# Reading the interface of a minibinder for CLAVATA3 INSENSITIVE RECEPTOR KINASE 4

The starting design is a 74-residue minibinder that lays its first helix and fourth strand against a leucine-rich piece of CLAVATA3 INSENSITIVE RECEPTOR KINASE 4, from rosids. All structures and binding effects here come from computation rather than measurement.

Target: MASTGLLGMLSPSIGNLSHLRTMLLQNNQLSGPIPDEIGKLSELQTLDLSGNQFVGAIPSSLGSLTHLSYMRLNKNNLSEHIPRDVANLTDFSFLDLSFNNLSGPTPKILANGYSITGNNFLCTSSPSQKL

Starting design: MSKRDELIALILEAFADVIRKNGATVSPEEVEVYPLPDGEDPDDLEIIIANEESGDAFEIRLRDGTLRARLVPR

Co-folded model of the target and the binder:
């Protein structure tokens, strides 16, 4: 029997683990929203929540994580817009938001490498472009 | 309550729903918490929940500032 991964939802109290630099919860069956309180983890450099069943918006509070250099949120059921505060982080070496249900205009993403493929309702034109 | 005990409580609270849902095939009394003694950081720990039906273990590990949670075969 192949591993099916951990079920369940993360509590907001995850944000009280204040010295985390790396959070690796990928390839489980975690559900519910990504807690906004992850944005309290000011030392976080790596966040991998890929391959789960997370729903709802990408928390804009993740834009407070100025040391974040790798973030993988791909292969979930995330929706809504890509937050501008997340797109504006300059230290990303890699940002993977692919294979979700993200929608709306795609902000200018300052990451050195990123993927937004597999989001059927994203508008791929620059949000600053005029007619 | 010691700082280590507070950290354990925070992790158990952060993963409370996860522990409950993955421990549904085993009793909650079978949640084991181990310090990871290789080094001087008292914040290093491992929480193991065995699933007797599948033989898998639910592993929540904090080590050197890295939090990992996964289901591993035993």
């Amino acid at each position: 029997m192949a591993s099916t991964g951990l079920l369940g939802m993360l509590s907001p109290s995850i944000g009280n683990l204040s010295h985390l630099r790396t959070m690796l919860l990928q390839n489980n069956q975690l559900s519910g929203p990504i807690p906004d309180e992850i944005g309290k983890l000011s030392e976080l450099q790596t966040l991998d929540l890929s391959g789960n069943q997370f729903v709802g918006a990408i928390p804009s509070s993740l834009g407070s994580l100025t040391h974040l250099s790798y973030m993988r949120l791909n292969k979930n059921n995330l929706s809504e817009h890509i937050p501008r505060d997340v797109a504006n982080l300059t230290d990303f070496s890699f940002l993977d938001l692919s294979f979700n249900n993200l929608s709306g205009p795609t902000p200018k993403i300052l990451a050195n490498g990123y993927s937004i493929t597999g989001n059927n309702f994203l508008c791929t034109s620059s949000p600053s472009q005029k007619l | 309550m010691s700082k280590r005990d507070e950290l354990i409580a925070l992790i158990l609270e952060a993963f409370a729903d996860v522990i409950r849902k993955n421990g549904a095939t085993v009793s909650p009394e079978e949640v084991e918490v181990y310090p990871l003694p290789d080094g001087e950081d008292p914040d290093d720990l491992e929480i193991i929940i065995a699933n007797e039906e599948s033989g898998d273990a639910f592993e929540i590990r904090l080590r050197d500032g890295t939090l990992r949670a996964r289901l591993v075969p035993r």

Along the binder's helix, Ala14 hydrogen-bonds with target Ser11 and Ser13, Phe15 meets target Leu10, Ile14 and Leu25, and Val18 lies against target Leu6, Gly8 and Leu30. The binder's fourth strand and the loop before it make backbone hydrogen bonds with target Arg21, Thr22, Leu24 and Asn28. Each step makes one or more swaps in the parent, meaning the best design so far, and is judged against it.

## Step 1: D17I and N22V

With D17I and N22V, predicted affinity falls sharply. In the parent, binder Asp17 and Asn22 hydrogen-bond from the helix to the backbone of target Met9 and Leu7, respectively. Ile17 still touches Met9, while Val22 loses its contacts, and neither side chain can hydrogen-bond. Binder Phe15 also leaves target Ile14. Losing polar links to the target's loop may be the cost, though neither swap can be blamed alone.

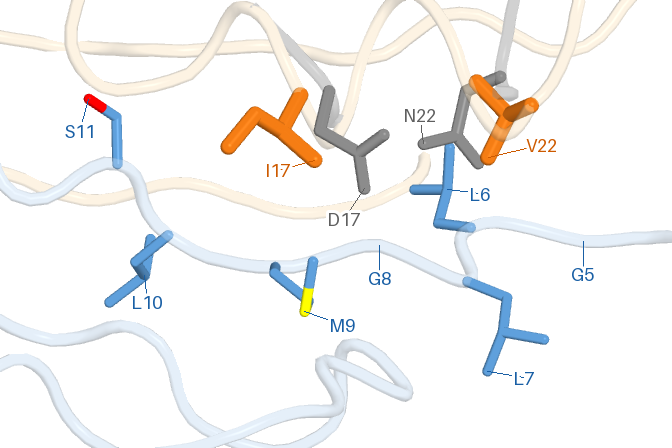
D17I and N22V beside target Leu6, Leu7 and Met9, with old side chains gray, new ones orange and target residues blue. Dashes in these pictures mark polar contacts in a single prediction; the text follows the consensus of the predictions, so the two can differ.

## Step 2: L7N, L67Q and R68L

The L7N, L67Q and R68L variant is a much poorer predicted binder. Binder position 7 grazes target Leu17 either way. On the strand, Gln67 loses the leucine's contact with target Leu20 and its backbone bonds to Thr22 and Leu24, and Leu68 loses the arginine's faint contacts. The binder settles differently, with its Asp44 forming a salt bridge to target Arg21. Disrupted strand pairing is a plausible cause.

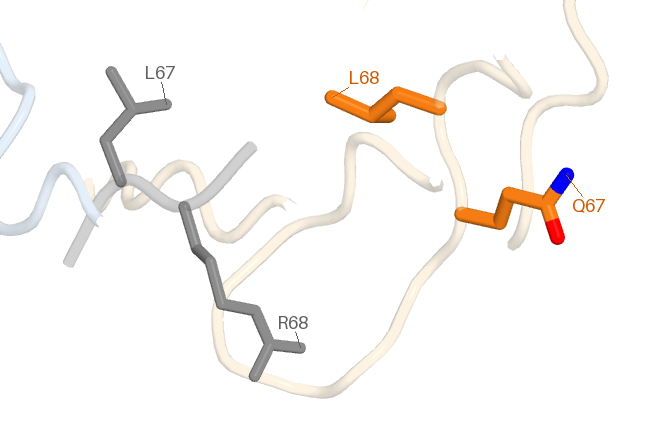
L67Q and R68L, with the old binder laid onto the new pose and no target residue near enough to draw.

## Step 3: L7I

L7I leaves predicted affinity essentially unchanged. Leucine and isoleucine both just brush target Leu17 from the binder's helix, so rearranging the branch of this hydrophobic side chain seems to matter little. The starting design remains the parent.

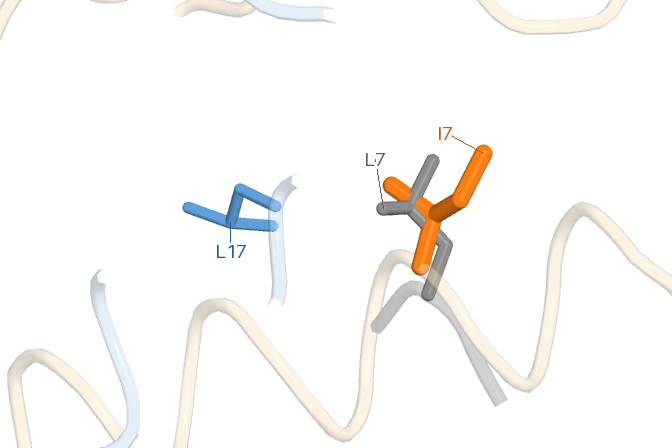
L7I beside target Leu17.

## Step 4: K21A and F58L

K21A with F58L gives a better predicted binder, and both swaps are carried forward. On the binder's helix, Ala21 touches target Leu7 as the lysine did. On the third strand, Leu58 takes over the phenylalanine's contact with target Leu6. Smaller aliphatic side chains may suit these leucines, and alanine favors a helix, but the partners are unchanged and the credit cannot be divided.

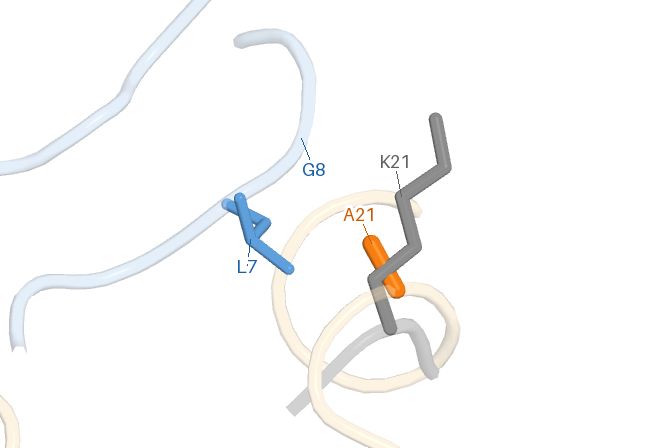
K21A beside target Leu7 and Gly8.

## Step 5: G65A

The predicted effect of G65A is neutral. In the loop before the binder's fourth strand, alanine preserves the glycine's backbone bonds to target Arg21 and Thr22 and adds contact with Leu20 and Arg21. There appears to be room for a methyl group, but without a clear gain the parent keeps glycine.

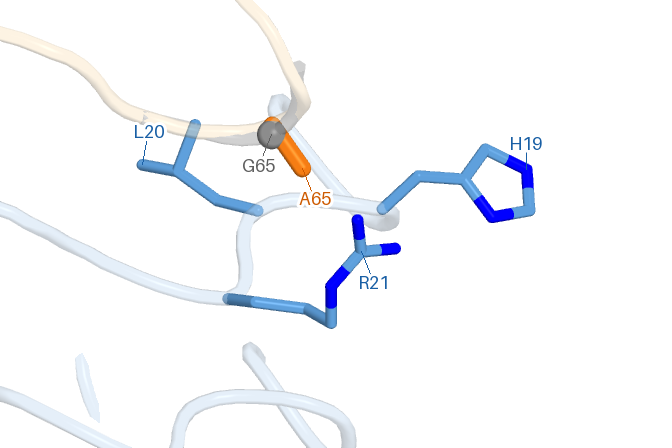
G65A near target His19, Leu20 and Arg21.

## Step 6: L71N

Predicted affinity holds steady with L71N. Binder Leu71, far along the fourth strand, rests against target Gly5 and Leu6, and asparagine retains the Leu6 contact. A neutral polar side chain of similar size is tolerated, perhaps because this spot is partly exposed. The parent is unchanged.

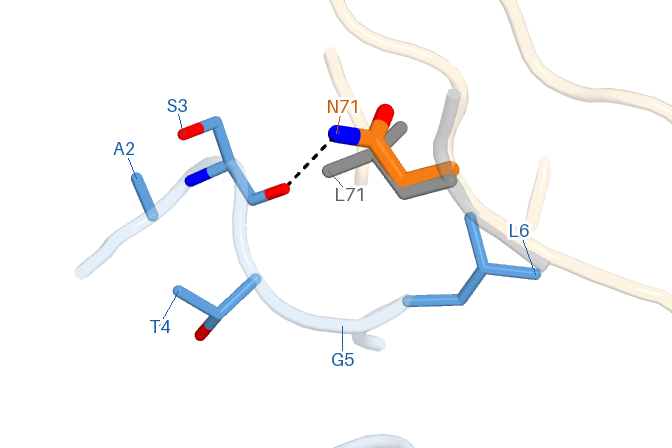
L71N beside target Ser3, Gly5 and Leu6.

## Step 7: E13A

E13A makes no appreciable difference to predicted binding. The glutamate on the binder's helix leans on target Ser13, whereas alanine only skims Ser11 and Ser13. Its length and charge apparently contribute little, and the swap is not kept.

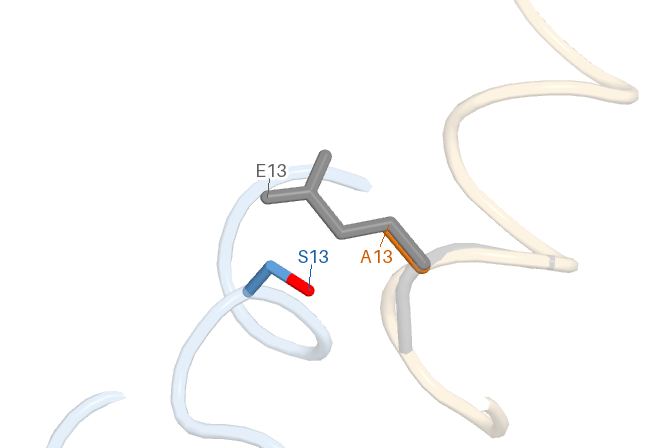
E13A next to target Ser13.

## Step 8: A69Y

For A69Y, the predicted effect is strongly negative. Binder Ala69 sits in the fourth strand, its backbone hydrogen-bonded to target Asn28. With tyrosine, the binder cannot be placed reliably, so there are no new contacts to interpret. The likely problem is a large ring where the strand runs close to the target.

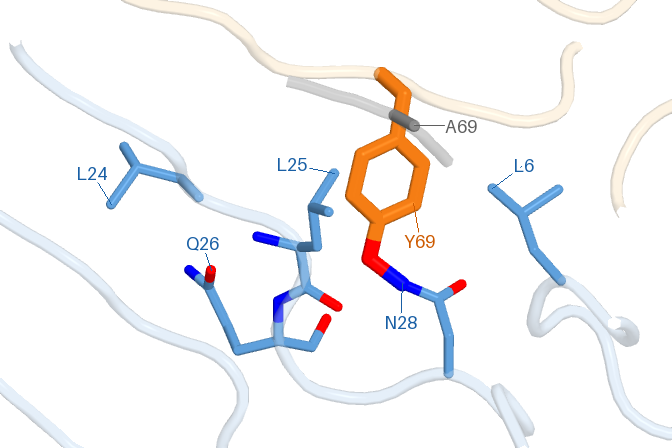
A69Y with target Leu6, Leu24, Leu25 and Asn28.

## Step 9: L7G, I11A and D64A

Combining L7G, I11A and D64A makes a poorer predicted binder. On the helix, Gly7 gives up a faint contact with target Leu17, and Ala11 scarcely reaches that leucine, which Ile11 lay against. In the loop, Ala64 loses the backbone hydrogen bond to target Arg21, and binder Thr66 parts from target Leu24. Thinner packing, a glycine-weakened helix or the lost bond could each contribute.

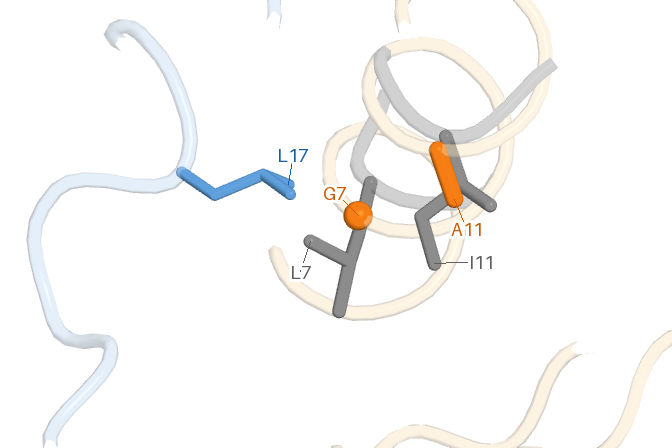
I11A and L7G near target Leu17.

## Step 10: L67Q

On its own, L67Q makes predicted affinity fall steeply. The parent's Leu67 nestles against target Leu20 and Met23 while its backbone pairs with Thr22 and Leu24. Glutamine holds none of this, the binder moves, and its Gly65 loses backbone bonds to target Arg21 and Thr22. A hydrophobic side chain here probably seats the strand, and this swap could be enough to explain step 2.

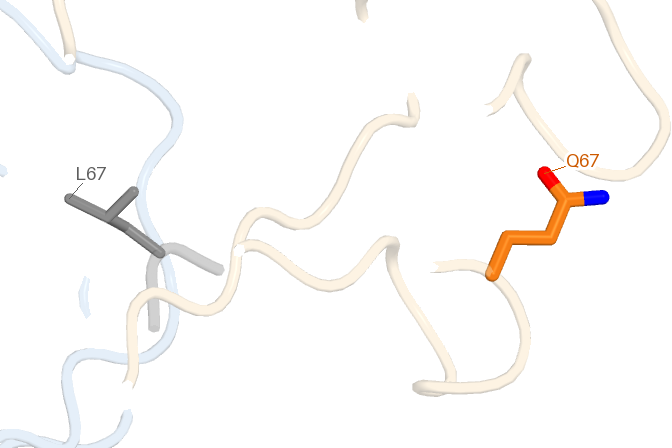
L67Q, with the old binder overlaid on the new pose and no target residue within drawing range.

## Step 11: L7T, L10Y and A21S

Together, L7T, L10Y and A21S leave predicted affinity about where it was. All lie on the binder's helix. Thr7 still grazes target Leu17, Tyr10 trades the leucine's contact with Leu17 for one with Asn16, and Ser21 stays against target Leu7. These positions seem peripheral enough to accept hydroxyl groups, but none of the swaps is retained.

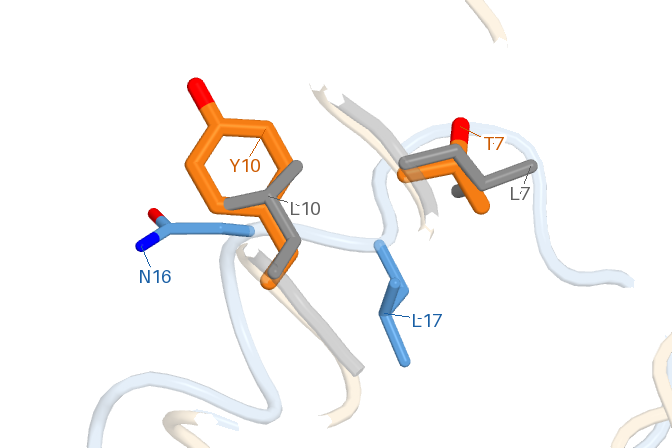
L10Y and L7T near target Asn16 and Leu17.

## Step 12: E30S

Predicted affinity rises with E30S, and this variant becomes the parent. Neither glutamate nor serine at this binder loop position has a lasting target contact, and binder Ile11 actually loosens against target Leu17. The contacts do not explain the gain, which might reflect the binder's own fold or charge.

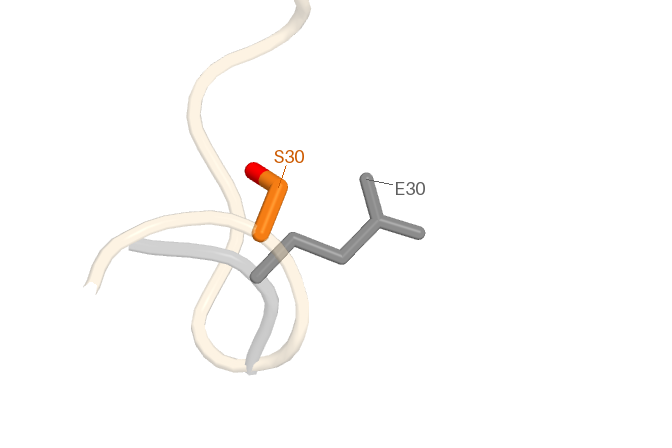
E30S, with no target residue close enough to be drawn.

## Step 13: L10F, I11L and T66N

The predicted effect of L10F, I11L and T66N is negative. On the helix, Phe10 exchanges target Leu17 for Asn16, while Leu11 makes firmer contact with Leu17. On the strand, Asn66 gains a hydrogen bond to target Thr22 but loses the threonine's contact with Leu24. Since an aromatic residue at binder position 10 was tolerated earlier, losing the strand-favoring threonine is a reasonable suspect, though it is not tested alone.

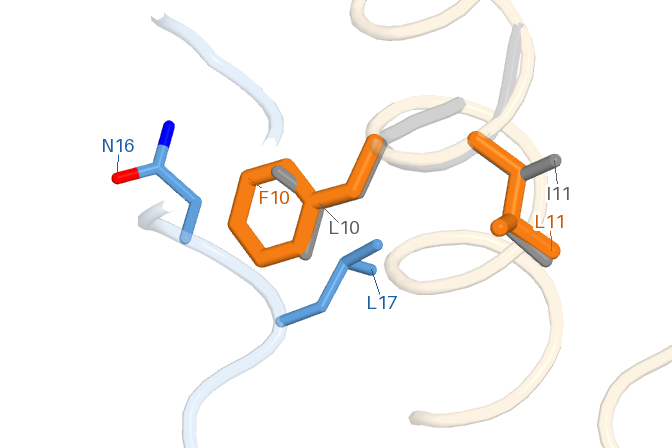
L10F and I11L beside target Asn16 and Leu17.

## Step 14: N22S, V26L and D56E

With N22S, V26L and D56E, the design is neither a better nor a poorer predicted binder. Ser22 keeps the hydrogen bond to the backbone of target Leu7 but sheds the asparagine's packing against Leu6 and Leu7. Binder loop position 26 stays off the interface, and Glu56 on the third strand loses the aspartate's bond to target Ser3. Binder Ala69 gains backbone pairing with target Leu24, so small changes may cancel. The parent stands.

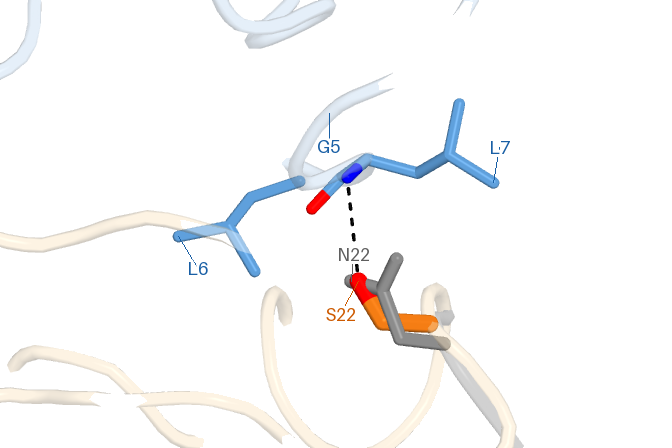
N22S beside target Gly5, Leu6 and Leu7.

## Step 15: E13Q, L67N and R68K

Predicted affinity falls heavily with E13Q, L67N and R68K. No dependable complex emerges to compare with the parent, where Glu13 meets target Ser13, Leu67 meets Leu20 and Met23, and Arg68 brushes Leu24 and Leu25. The swaps at 13 and 68 are chemically mild, so suspicion falls on an amide again replacing the binder's Leu67.

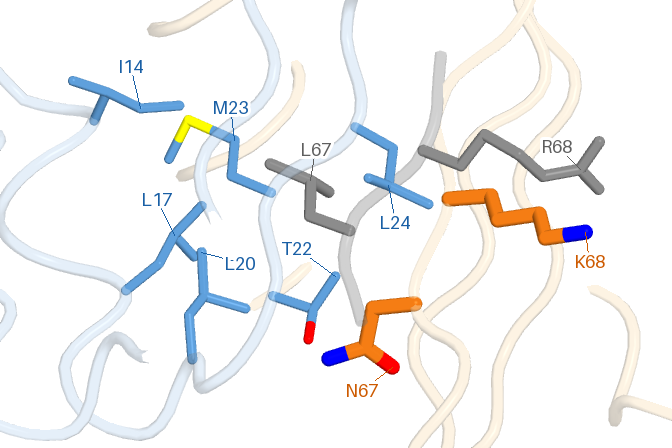
L67N and R68K, with the variant laid onto the earlier design's pose near target Leu20, Met23 and Leu24.

## Step 16: A9D and N22S

A9D with N22S has a negligible predicted effect and is not kept. Binder helix position 9 stays clear of the target as either residue. This time Ser22 loses even the hydrogen bond to target Leu7, which suggests that bond is dispensable. That points toward D17I as the trouble in step 1, although valine at position 22 could carry its own penalty.

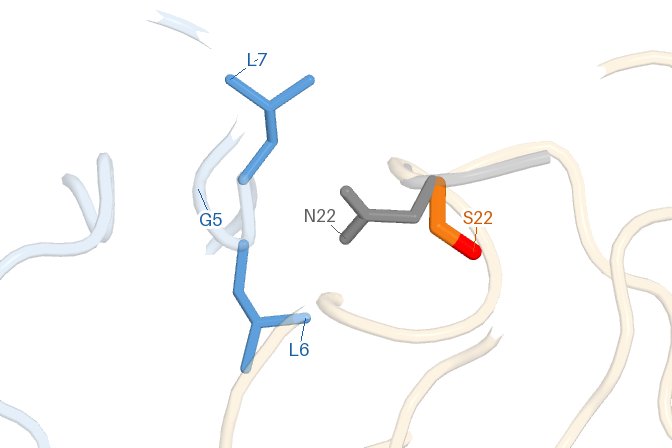
N22S near target Gly5, Leu6 and Leu7.

## Step 17: L67A and L71I

L67A with L71I yields a far poorer predicted binder. Ala67 retains the backbone pairing and contact with target Leu20 but no longer reaches Met23. Ile71 keeps target Gly5 and Leu6 while losing Ser3, and binder Ala69 loses its bond to target Asn28. Position 71 accepted asparagine, so underfilling the space at 67 is the likelier cause, though the swaps are not separated.

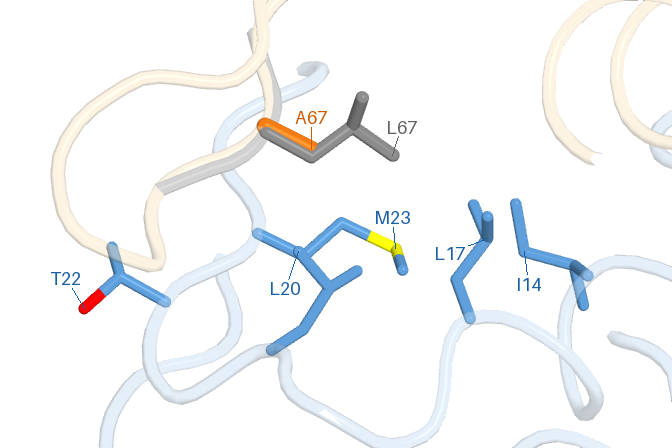
L67A with target Ile14, Leu17, Leu20, Thr22 and Met23.

## Step 18: M1P, E59Q and G65A

The predicted effect of M1P, E59Q and G65A is positive, and all are carried forward. Neither the binder's first residue nor position 59 on its third strand engages the target, before or after. Ala65 again adds contact with target Leu20 and Arg21, and binder Glu40 now forms a salt bridge with Arg21. Those contacts may help, but G65A alone was neutral in an earlier parent, so the gain belongs to the combination.

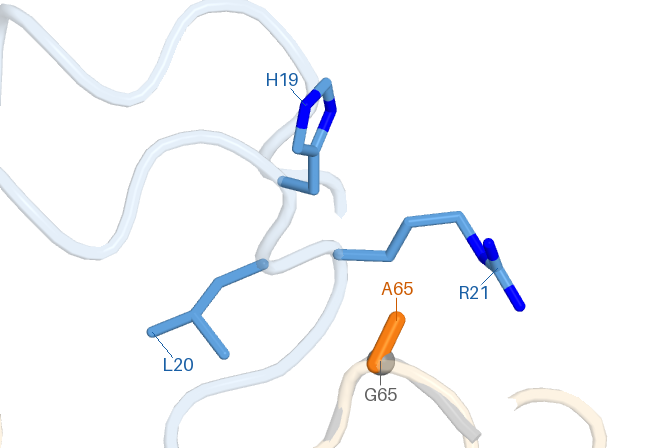
G65A beside target His19, Leu20 and Arg21.

## Step 19: L71E

L71E makes predicted affinity fall a long way. Binder Leu71 lies against target Ser3, Gly5 and Leu6, whereas glutamate finds no stable partner. The binder repositions, losing its Glu40 salt bridge, its Thr66 contact with target Leu24 and its Ala69 bond to target Asn28. Since asparagine was tolerated, the problem is probably a charge beside this uncharged patch, more than polarity itself.

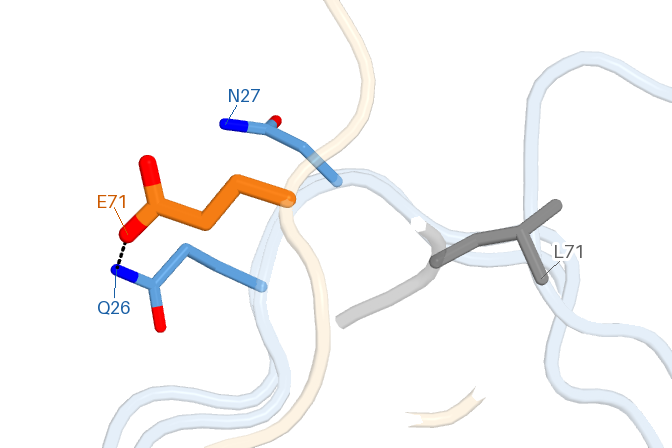
L71E, with the old binder laid onto the new pose, near target Gln26 and Asn27.

## The final design and what the target wants

The best design comes from step 18 and carries M1P, K21A, E30S, F58L, E59Q and G65A. It is a much better predicted binder than the start, with a confidently modelled interface.

Final design: PSKRDELIALILEAFADVIRANGATVSPESVEVYPLPDGEDPDDLEIIIANEESGDALQIRLRDATLRARLVPR

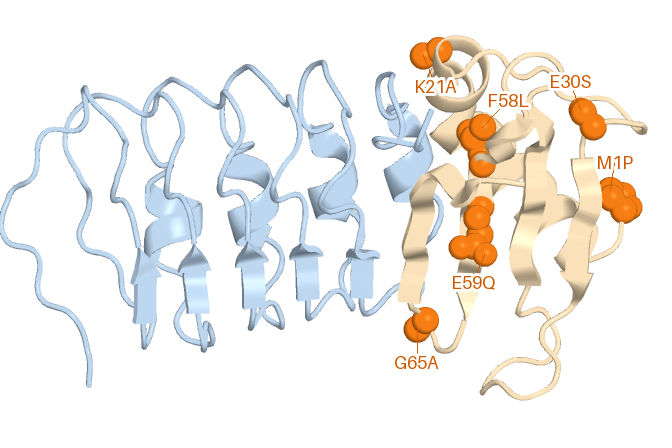
The final complex, with the target pale blue, the binder pale orange and side chains that differ from the start as orange spheres.

The predictions favor a binder strand paired with the target's backbone from Arg21 to Leu24. Binder position 67 wants a full-sized hydrophobic side chain, such as leucine, against target Leu20 and Met23. Position 69 appears to need a small residue, and 71 an uncharged one. Ala65, Thr66 and the Glu40 salt bridge to target Arg21 accompany the best result, though none is shown to help alone.

On the helix, the modelled interface rests on small Ala14, hydrophobic Phe15 and Val18, all unvaried, and Asp17 bonding to the backbone of target Met9. The computed results also favor Ala21 and Leu58 as a pair, and Ser30 away from the interface, while binder positions 7, 10, 13 and 22 allow some variety. They argue most strongly against an amide at 67, a bulky ring at 69 and a negative charge at 71, and against replacing both Asp17 and Asn22 with hydrophobic residues.